# Nanobody swaps at a cytochrome c surface

A helical glutamate stands out at this site on cytochrome c from Oxalobacteraceae, carrying a negative charge right beside a hydrophobic patch. The binder is a 116-residue nanobody that meets the glutamate with CDR3 and covers the patch mainly with CDR2. All structures and effects described here are computed, and none has been confirmed by experiment.

Target sequence: MINLNKLMQKLVLAALALSAQAVLAQDTLEAGKKLFTESAVPACALCHRLKHADAAGEIGPVLDELRPDAAQVEKAIRNGIGQMPAFTTLSESDIKLLAKYVSEVAGK

Starting nanobody: QLQLVESGGGLVQAGGSMRLSCAASGSISNKLMGWHRQAPGKQRELVAAIFDGFYSYDDSVKGRFTISRDNTKNTVYLQMNSLKVEDTAVYYCARRDYGKAGQKYWGQGTQVTVSS

Computed backbone of the complex, before any changes:
């Protein structure tokens, strides 16, 4: 005989765990978007198009079409490339968050 | 007017290789160049992209396809190895211009057919 109360408790606990993971993922995406649009100087959104960030910059490559991986994004942020400056005032954690954000949302 | 002309498509057996070329009538330096494909009944999808030393590949072609460019000839290439039947599609070259008149340009496409 299946104990319905124990089954219901297990289903509720599983649902709560799934919800907590979704909330953490959303916070990471919001923090990355804020870095991309507001905190970086100059703001990434001024030069790059990225749909998730509602960014429509036309100076640099469209990130939804380039779809760089995180390592490529980090290299570009740290070193600059062409008209894109090196972002020497961003912390290492900010650089990694930006790289994760861009690589995960580009083209999606 | 900018023109993109694809060539190199055709019929190939599964497991074979093929190289596509995209000749641009103007400079491709500092442009985002890409290959897209459209299989029958499907939406056009990005296959590979290149911008200055940066590049990416769709997961379905990674390790089998290589995008490259020659800026002196204004030409982009797609080397396709280990071809599969599911690679059958029309392949389009694309160029994205940036700045105030930022536009995306397409070639007319070249058919690639992979037979089993």
């Amino acid at each position: 005989m299946i104990n319905l109360n124990k089954l219901m408790q297990k289903l509720v606990l599983a649902a709560l765990a799934l919800s907590a993971q979704a909330v953490l993922a959303q916070d990471t995406l919001e923090a990355g978007k804020k870095l991309f649009t507001e905190s970086a100087v100059p703001a990434c959104a001024l030069c790059h198009r990225l749909k998730h960030a509602d960014a429509a910059g036309e100076i640099g490559p469209v990130l939804d079409e380039l779809r760089p991986d995180a390592a490529q994004v980090e290299k570009a942020i740290r070193n600059g490339i062409g008209q894109m400056p090196a972002f020497t005032t961003l912390s290492e954690s900010d650089i990694k968050l930006l790289a994760k954000y861009v690589s995960e949302v580009a083209g999606k | 007017q900018l023109q993109l002309v694809e060539s190199g498509g055709g019929l190939v057996q599964a497991g074979g290789s093929m190289r596509l070329s995209c000749a641009a009538s103007g400079s491709i330096s500092n442009k985002l160049m890409g290959w897209h494909r459209q299989a029958p009944g499907k939406q056009r999808e990005l296959v590979a992209a290149i911008f200055d030393g940066f590049y990416s590949y769709d997961d379905s072609v990674k390790g089998r396809f290589t995008i490259s460019r020659d800026n002196t000839k204004n030409t982009v290439y797609l080397q396709m190895n280990s071809l599969k039947v599911e690679d059958t599609a029309v392949y389009y070259c694309a160029r994205r211009d940036y700045g105030k008149a930022g536009q995306k340009y397409w070639g007319q496409g070249t058919q690639v057919t992979v037979s089993s």

Numbering runs sequentially along each chain and follows no antibody scheme. Each trial makes one swap in the parent sequence, meaning the best design up to that point.

## Trial 1: F54T

Phe54 in the binder's CDR2 rests against target Leu66, Gln72, Ala76 and Ile81. Carrying F54T, the binder forms a predicted interaction that roughly matches that of the parent sequence, so Phe54 stays. Threonine reaches only Leu66 and Gln72, but binder Leu46 now touches target Glu65, and binder Ala49 touches target Leu66. These gains may offset the lost ring.

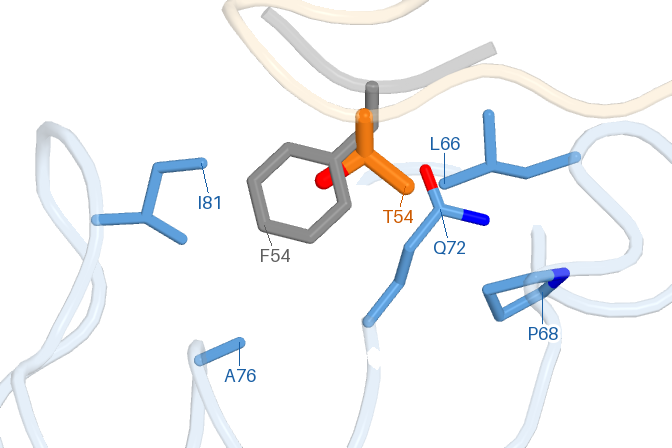
F54T, with the old side chain in gray, the new one in orange, and target Leu66, Pro68, Gln72, Ala76 and Ile81 in blue. Here and below, any dashes link polar atoms that lie close in one sampled model; the discussion ignores those that don't recur across predictions.

## Trial 2: F51W

Binder Phe51, also in CDR2, lies on target Pro61 and Leu66. F51W, applied to this binder, yields a tighter predicted complex and is carried forward. Tryptophan keeps those partners and adds Ile81, so its larger ring probably spans more of the hydrophobic patch.

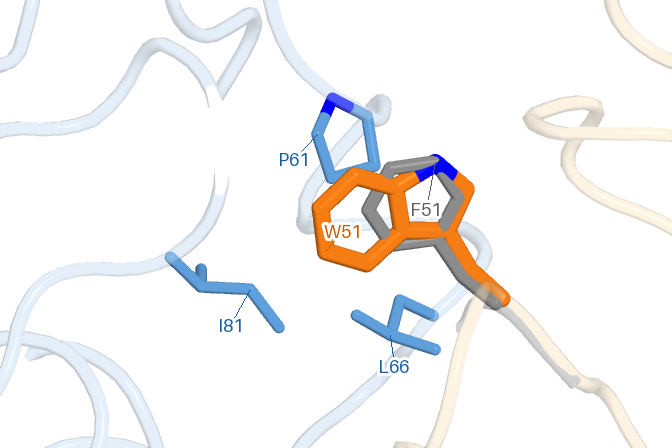
F51W with target Pro61, Leu66 and Ile81.

## Trial 3: S56H

Ser56 in CDR2 hydrogen bonds to the backbone of target Leu66 and leans on Arg67. With S56H, the nanobody is expected to bind less readily, and serine stays. Histidine still touches Arg67 but moves the hydrogen bond to that residue's backbone, suggesting that a ring cannot fit where the small hydroxyl sits.

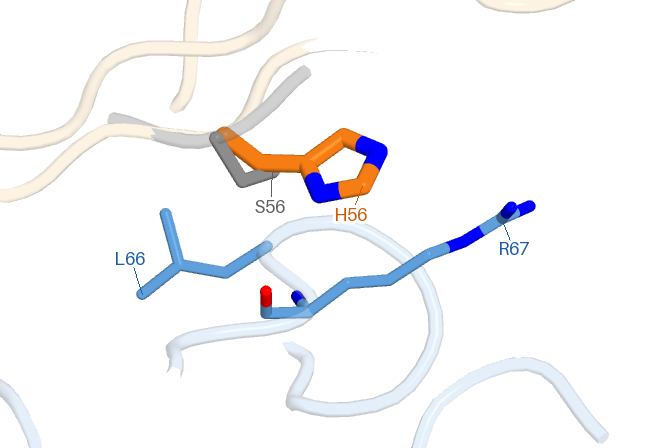
S56H with target Leu66 and Arg67.

## Trial 4: Y98N

In the parent sequence, Tyr98 of CDR3 lies against target Ile59 and Gly60. Incorporating Y98N is predicted to boost affinity, and the swap is kept. Asparagine trades that packing for a hydrogen bond to the Ile59 backbone. A short amide seems better suited than a bulky ring to the exposed main chain of this loop.

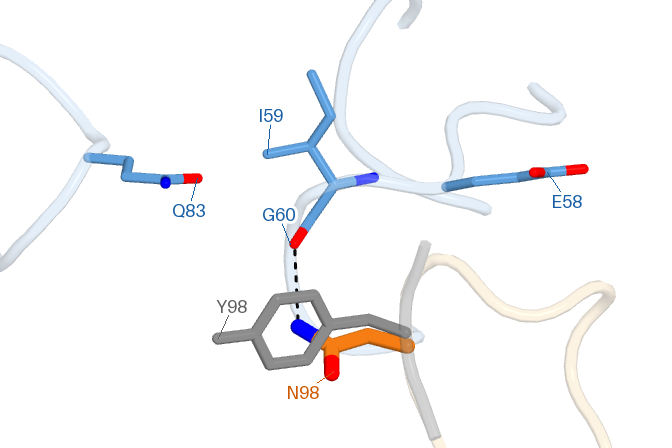
Y98N with target Glu58, Ile59, Gly60 and Gln83.

## Trial 5: G102L

Gly102 in CDR3 only grazes target Arg49. Carrying G102L, the binder forms a far stronger modelled interaction, and this variant becomes the parent sequence. Leucine settles against Arg49, Glu58 and Val62. It likely fills space that glycine leaves empty, covering the valine and the carbon stems of the charged side chains.

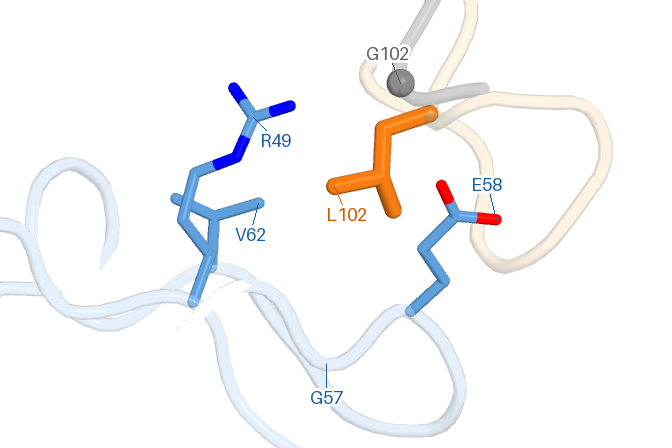
G102L with target Arg49, Gly57, Glu58 and Val62.

## Trial 6: Y55L

Tyr55 in CDR2 hydrogen bonds through its backbone to target Gln72. Applying Y55L yields a looser predicted complex, so tyrosine remains. Leucine makes the same backbone bond, and the contacts do not explain the loss.

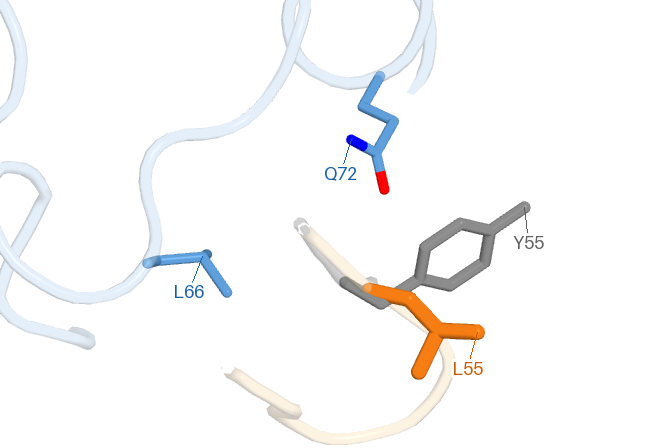
Y55L with target Leu66 and Gln72.

## Trial 7: S56M

This swap puts a long, flexible side chain in place of binder Ser56, which bonds to the target's Leu66 backbone and touches Arg67. With S56M, the nanobody is predicted to bind far less readily, and the swap is dropped. No reliable placement on the target emerges, so new contacts cannot be assigned. Added bulk and the missing hydroxyl are plausible causes.

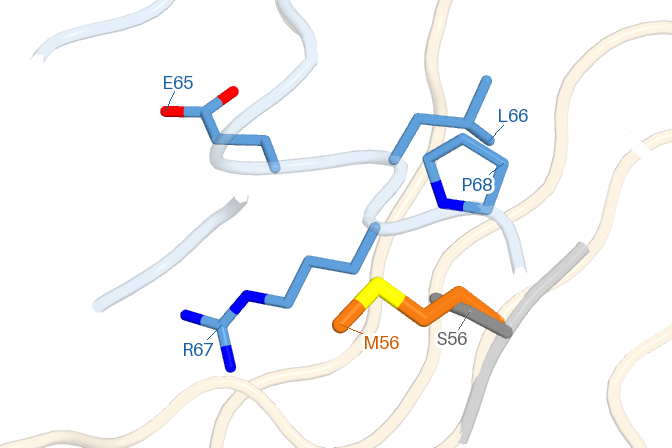
S56M laid onto the parent sequence's pose, with target Glu65, Leu66, Arg67 and Pro68.

## Trial 8: Y55I

Here the beta-branched isoleucine replaces binder Tyr55, whose backbone bonds to target Gln72. Incorporating Y55I is expected to reduce affinity, and the parent sequence stands. The bond to Gln72 again survives. Since both aliphatic replacements fall behind, tyrosine may help shape CDR2 in a way that target contacts do not reveal.

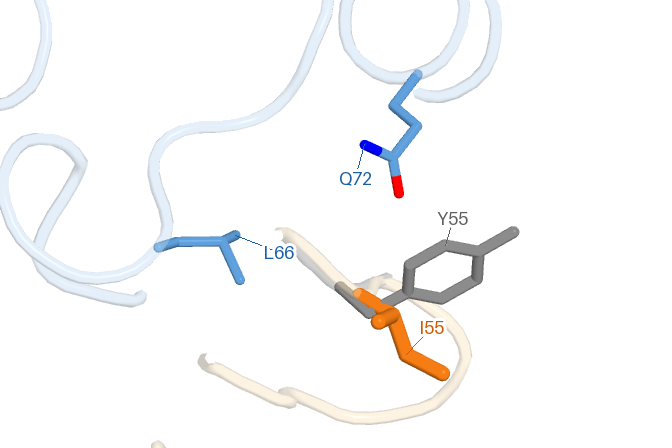
Y55I with target Leu66 and Gln72.

## Trial 9: S56I

Isoleucine now replaces binder Ser56, next to the target's Leu66 backbone and Arg67. Carrying S56I, the binder forms a far weaker computed interaction than the parent sequence, which is retained. The nanobody adopts a different pose, with Ile56 against target Ile59 and Gln83. The original arrangement probably cannot accommodate a branched, nonpolar group here.

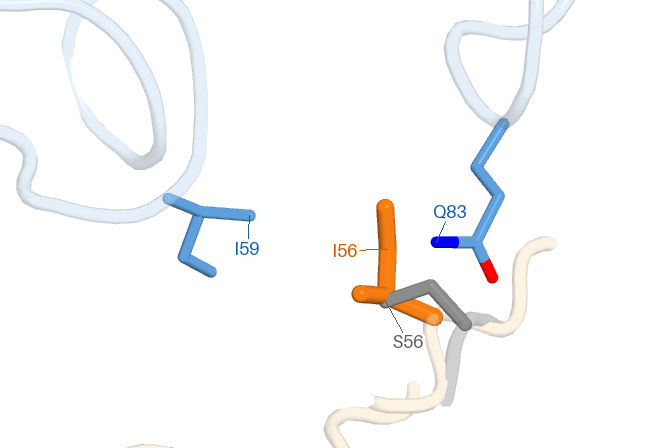
S56I with target Ile59 and Gln83, the earlier binder laid onto the variant's pose.

## Trial 10: R96Y

Arg96 in CDR3 forms a salt bridge with target Glu65 and rests on Val62, while sitting near the like charge of target Arg49. R96Y, applied to this binder, yields a much looser predicted complex and is set aside. The variant has no trustworthy pose. Losing the salt bridge presumably costs more than any relief from repulsion gives back.

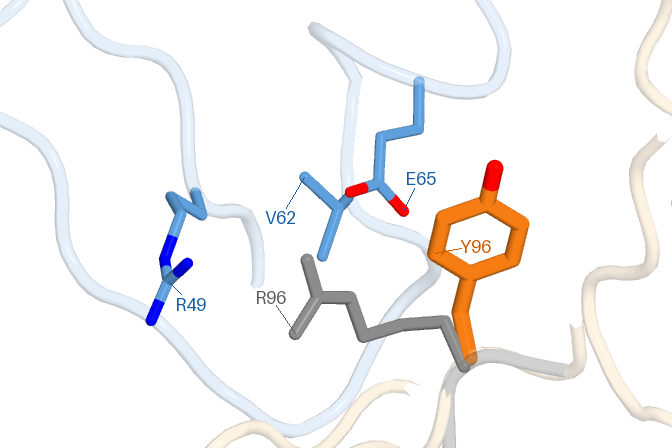
R96Y laid onto the parent sequence's pose, with target Arg49, Val62 and Glu65.

## Trial 11: K104A

Lys104 in CDR3 also pairs its charge with target Glu65. With K104A, the nanobody is expected to bind less readily, so lysine stays. Alanine makes no lasting target contact, and binder Arg96 is no longer close to target Arg49. The lost salt bridge appears to outweigh the separation of those like charges.

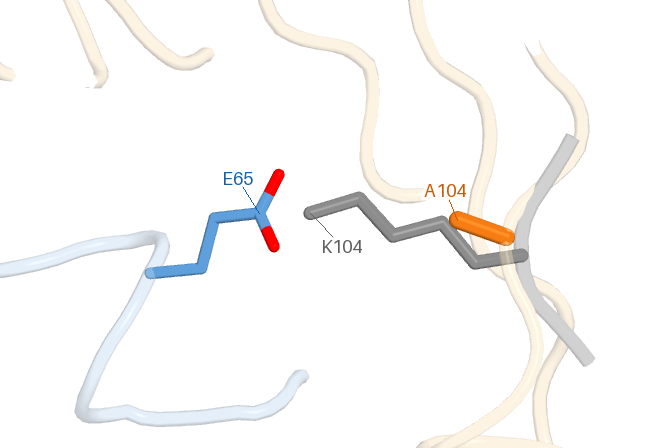
K104A with target Glu65.

## Trial 12: F54N

A small amide replaces the ring of binder Phe54, which covers target Leu66, Gln72, Ala76 and Ile81. Incorporating F54N is predicted to reduce affinity sharply, and it is not kept. The binder cannot be placed with confidence. Asparagine is probably too polar for this patch, whereas threonine, tolerated in the starting design, at least offers a methyl group.

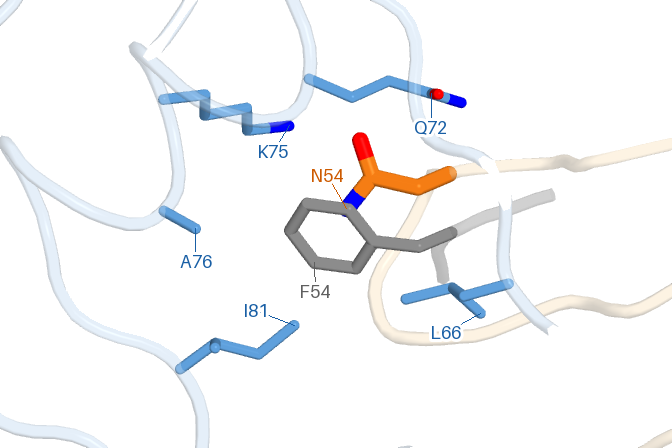
F54N with target Leu66, Gln72, Lys75, Ala76 and Ile81.

## Trial 13: S56Y

Binder Ser56 offers its hydroxyl to the target's Leu66 backbone beside Arg67, and tyrosine carries a hydroxyl on the end of a ring. Carrying S56Y, the binder forms a weaker modelled interaction, leaving the parent sequence unchanged. Tyrosine lies against Arg67 without the hydrogen bond, likely because its hydroxyl extends too far.

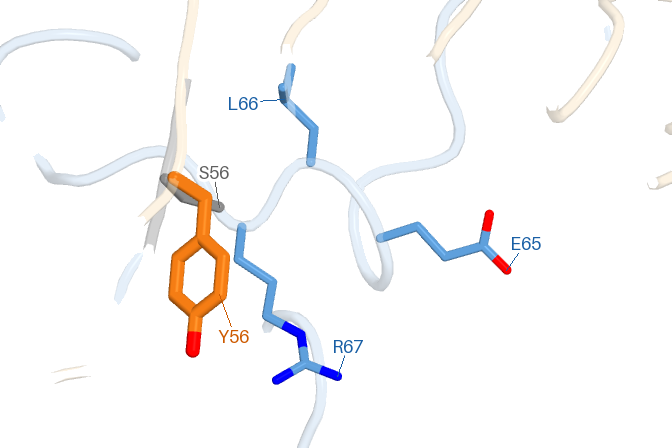
S56Y with target Glu65, Leu66 and Arg67.

## Trial 14: F54W

This swap enlarges the ring of binder Phe54 where it meets target Leu66, Gln72, Ala76 and Ile81. Applying F54W yields a far looser predicted complex, so phenylalanine remains. Tryptophan keeps Gln72 and Ile81 but loses Leu66 and Ala76. It seems too large to seat against the helices, so hydrophobic character alone is apparently not enough.

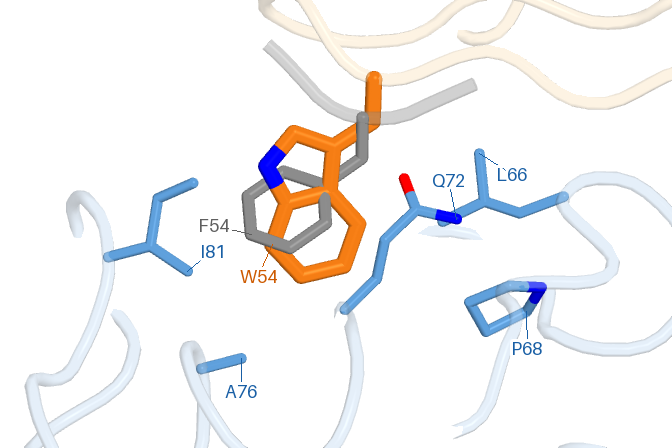
F54W with target Leu66, Pro68, Gln72, Ala76 and Ile81.

## Trial 15: W51F

Binder Trp51 spans target Pro61, Leu66 and Ile81, and this swap restores the starting residue with Asn98 and Leu102 now present. With W51F, the nanobody is predicted to bind less readily, and tryptophan is retained. Phenylalanine touches only Pro61 and Leu66. This mirrors trial 2 and supports the idea that reaching Ile81 matters.

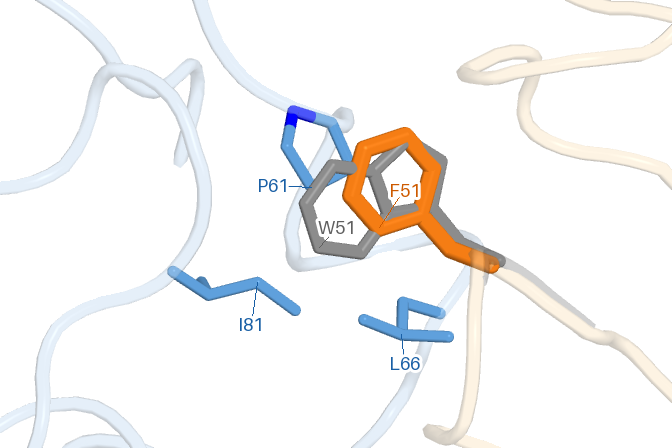
W51F with target Pro61, Leu66 and Ile81.

## Trial 16: R96K

Lysine preserves the charge of binder Arg96, which bridges to target Glu65 and lies on Val62 near Arg49. Incorporating R96K is expected to reduce affinity greatly, so arginine stays. Lysine touches Glu65 without a salt bridge and leaves Val62.

Elsewhere, binder Asn98 gains a hydrogen bond to the target's Gly60 backbone, but binder Leu32, Leu46 and Leu102 lose contact with target Val62, Glu65 and Glu58, respectively. Arginine's reach and flat guanidinium group may hold the surrounding interface in register.

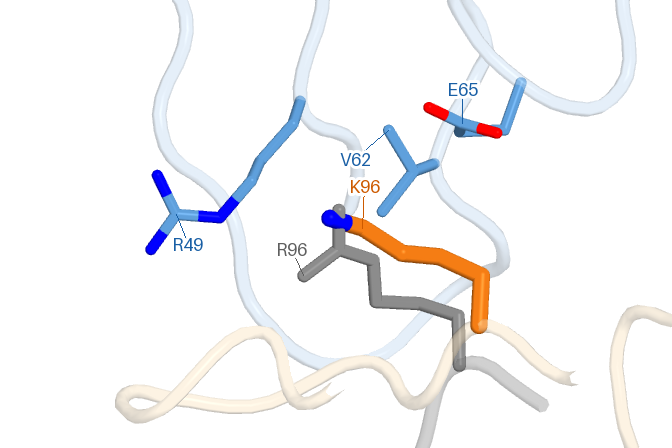
R96K with target Arg49, Val62 and Glu65.

## Trial 17: D52M

Asp52 in CDR2 sits against target Ile81. Carrying D52M, the binder forms a computed interaction about equal to that of the parent sequence, and the swap is not adopted. Methionine likewise touches only Ile81, which suggests that a more hydrophobic side chain finds little extra to bury here.

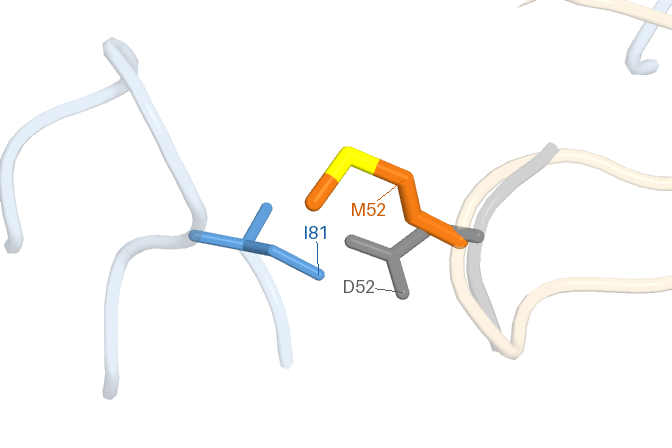
D52M with target Ile81.

## Trial 18: G99L

Gly99 in CDR3 shares a main-chain hydrogen bond with target Glu58. G99L, applied to this binder, yields a looser predicted complex, and glycine stays. Leucine loses that bond and finds no stable partner on the target. The loop may need glycine's small size or backbone freedom to approach so closely.

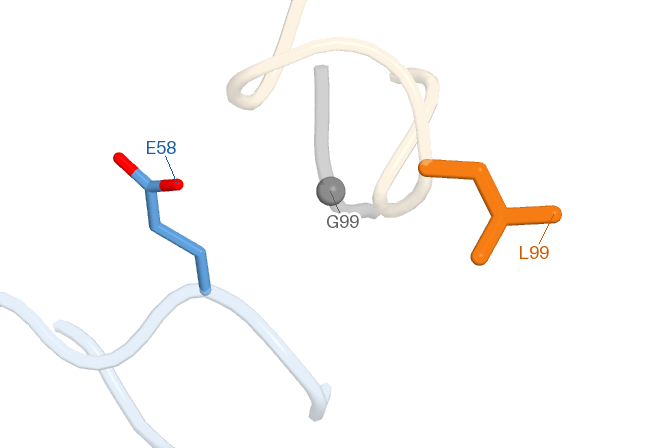
G99L with target Glu58.

## F51W/Y98N/G102L

The best design overall carries F51W/Y98N/G102L. It is predicted to bind far better than the starting nanobody, and its interface is modelled with confidence. Of the swaps kept, G102L gives the largest step.

Final sequence: QLQLVESGGGLVQAGGSMRLSCAASGSISNKLMGWHRQAPGKQRELVAAIWDGFYSYDDSVKGRFTISRDNTKNTVYLQMNSLKVEDTAVYYCARRDNGKALQKYWGQGTQVTVSS

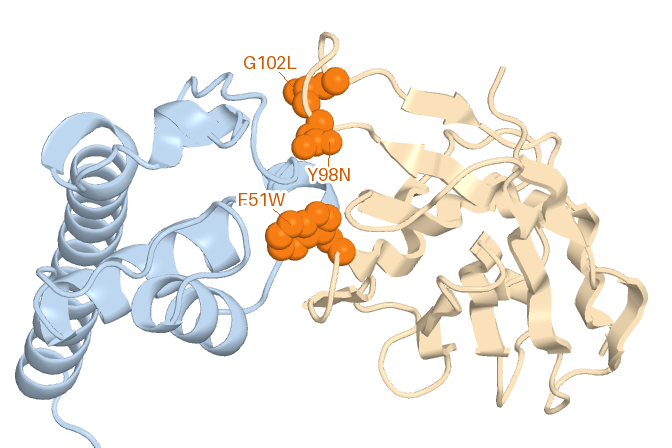
The whole final complex, with the target in pale blue, the binder in pale orange and the side chains of F51W/Y98N/G102L as orange spheres.

## What this target wants from a binder

The predictions favor well-fitted rings over the target's Pro61, Leu66, Ala76 and Ile81 patch: tryptophan at binder position 51 and phenylalanine at 54. Threonine is tolerated at 54 in the starting design, while asparagine and tryptophan are costly in the later one. Binder position 52 accepts either aspartate or methionine.

Around target Glu65, they favor salt bridges from binder Arg96 and Lys104, with leucine at 102 covering target Arg49, Glu58 and Val62 nearby. Along the target's Glu58 and Ile59 backbone, the preference is for compact hydrogen-bonding residues, binder Asn98 and Gly99. Binder Ser56 plays a similar part at the backbone of target Leu66.

The binder swaps to avoid, on these predictions, are bulky residues at 56 or 99, aliphatic replacements for Tyr55, removal of the Lys104 charge, and replacement of Arg96, even by lysine.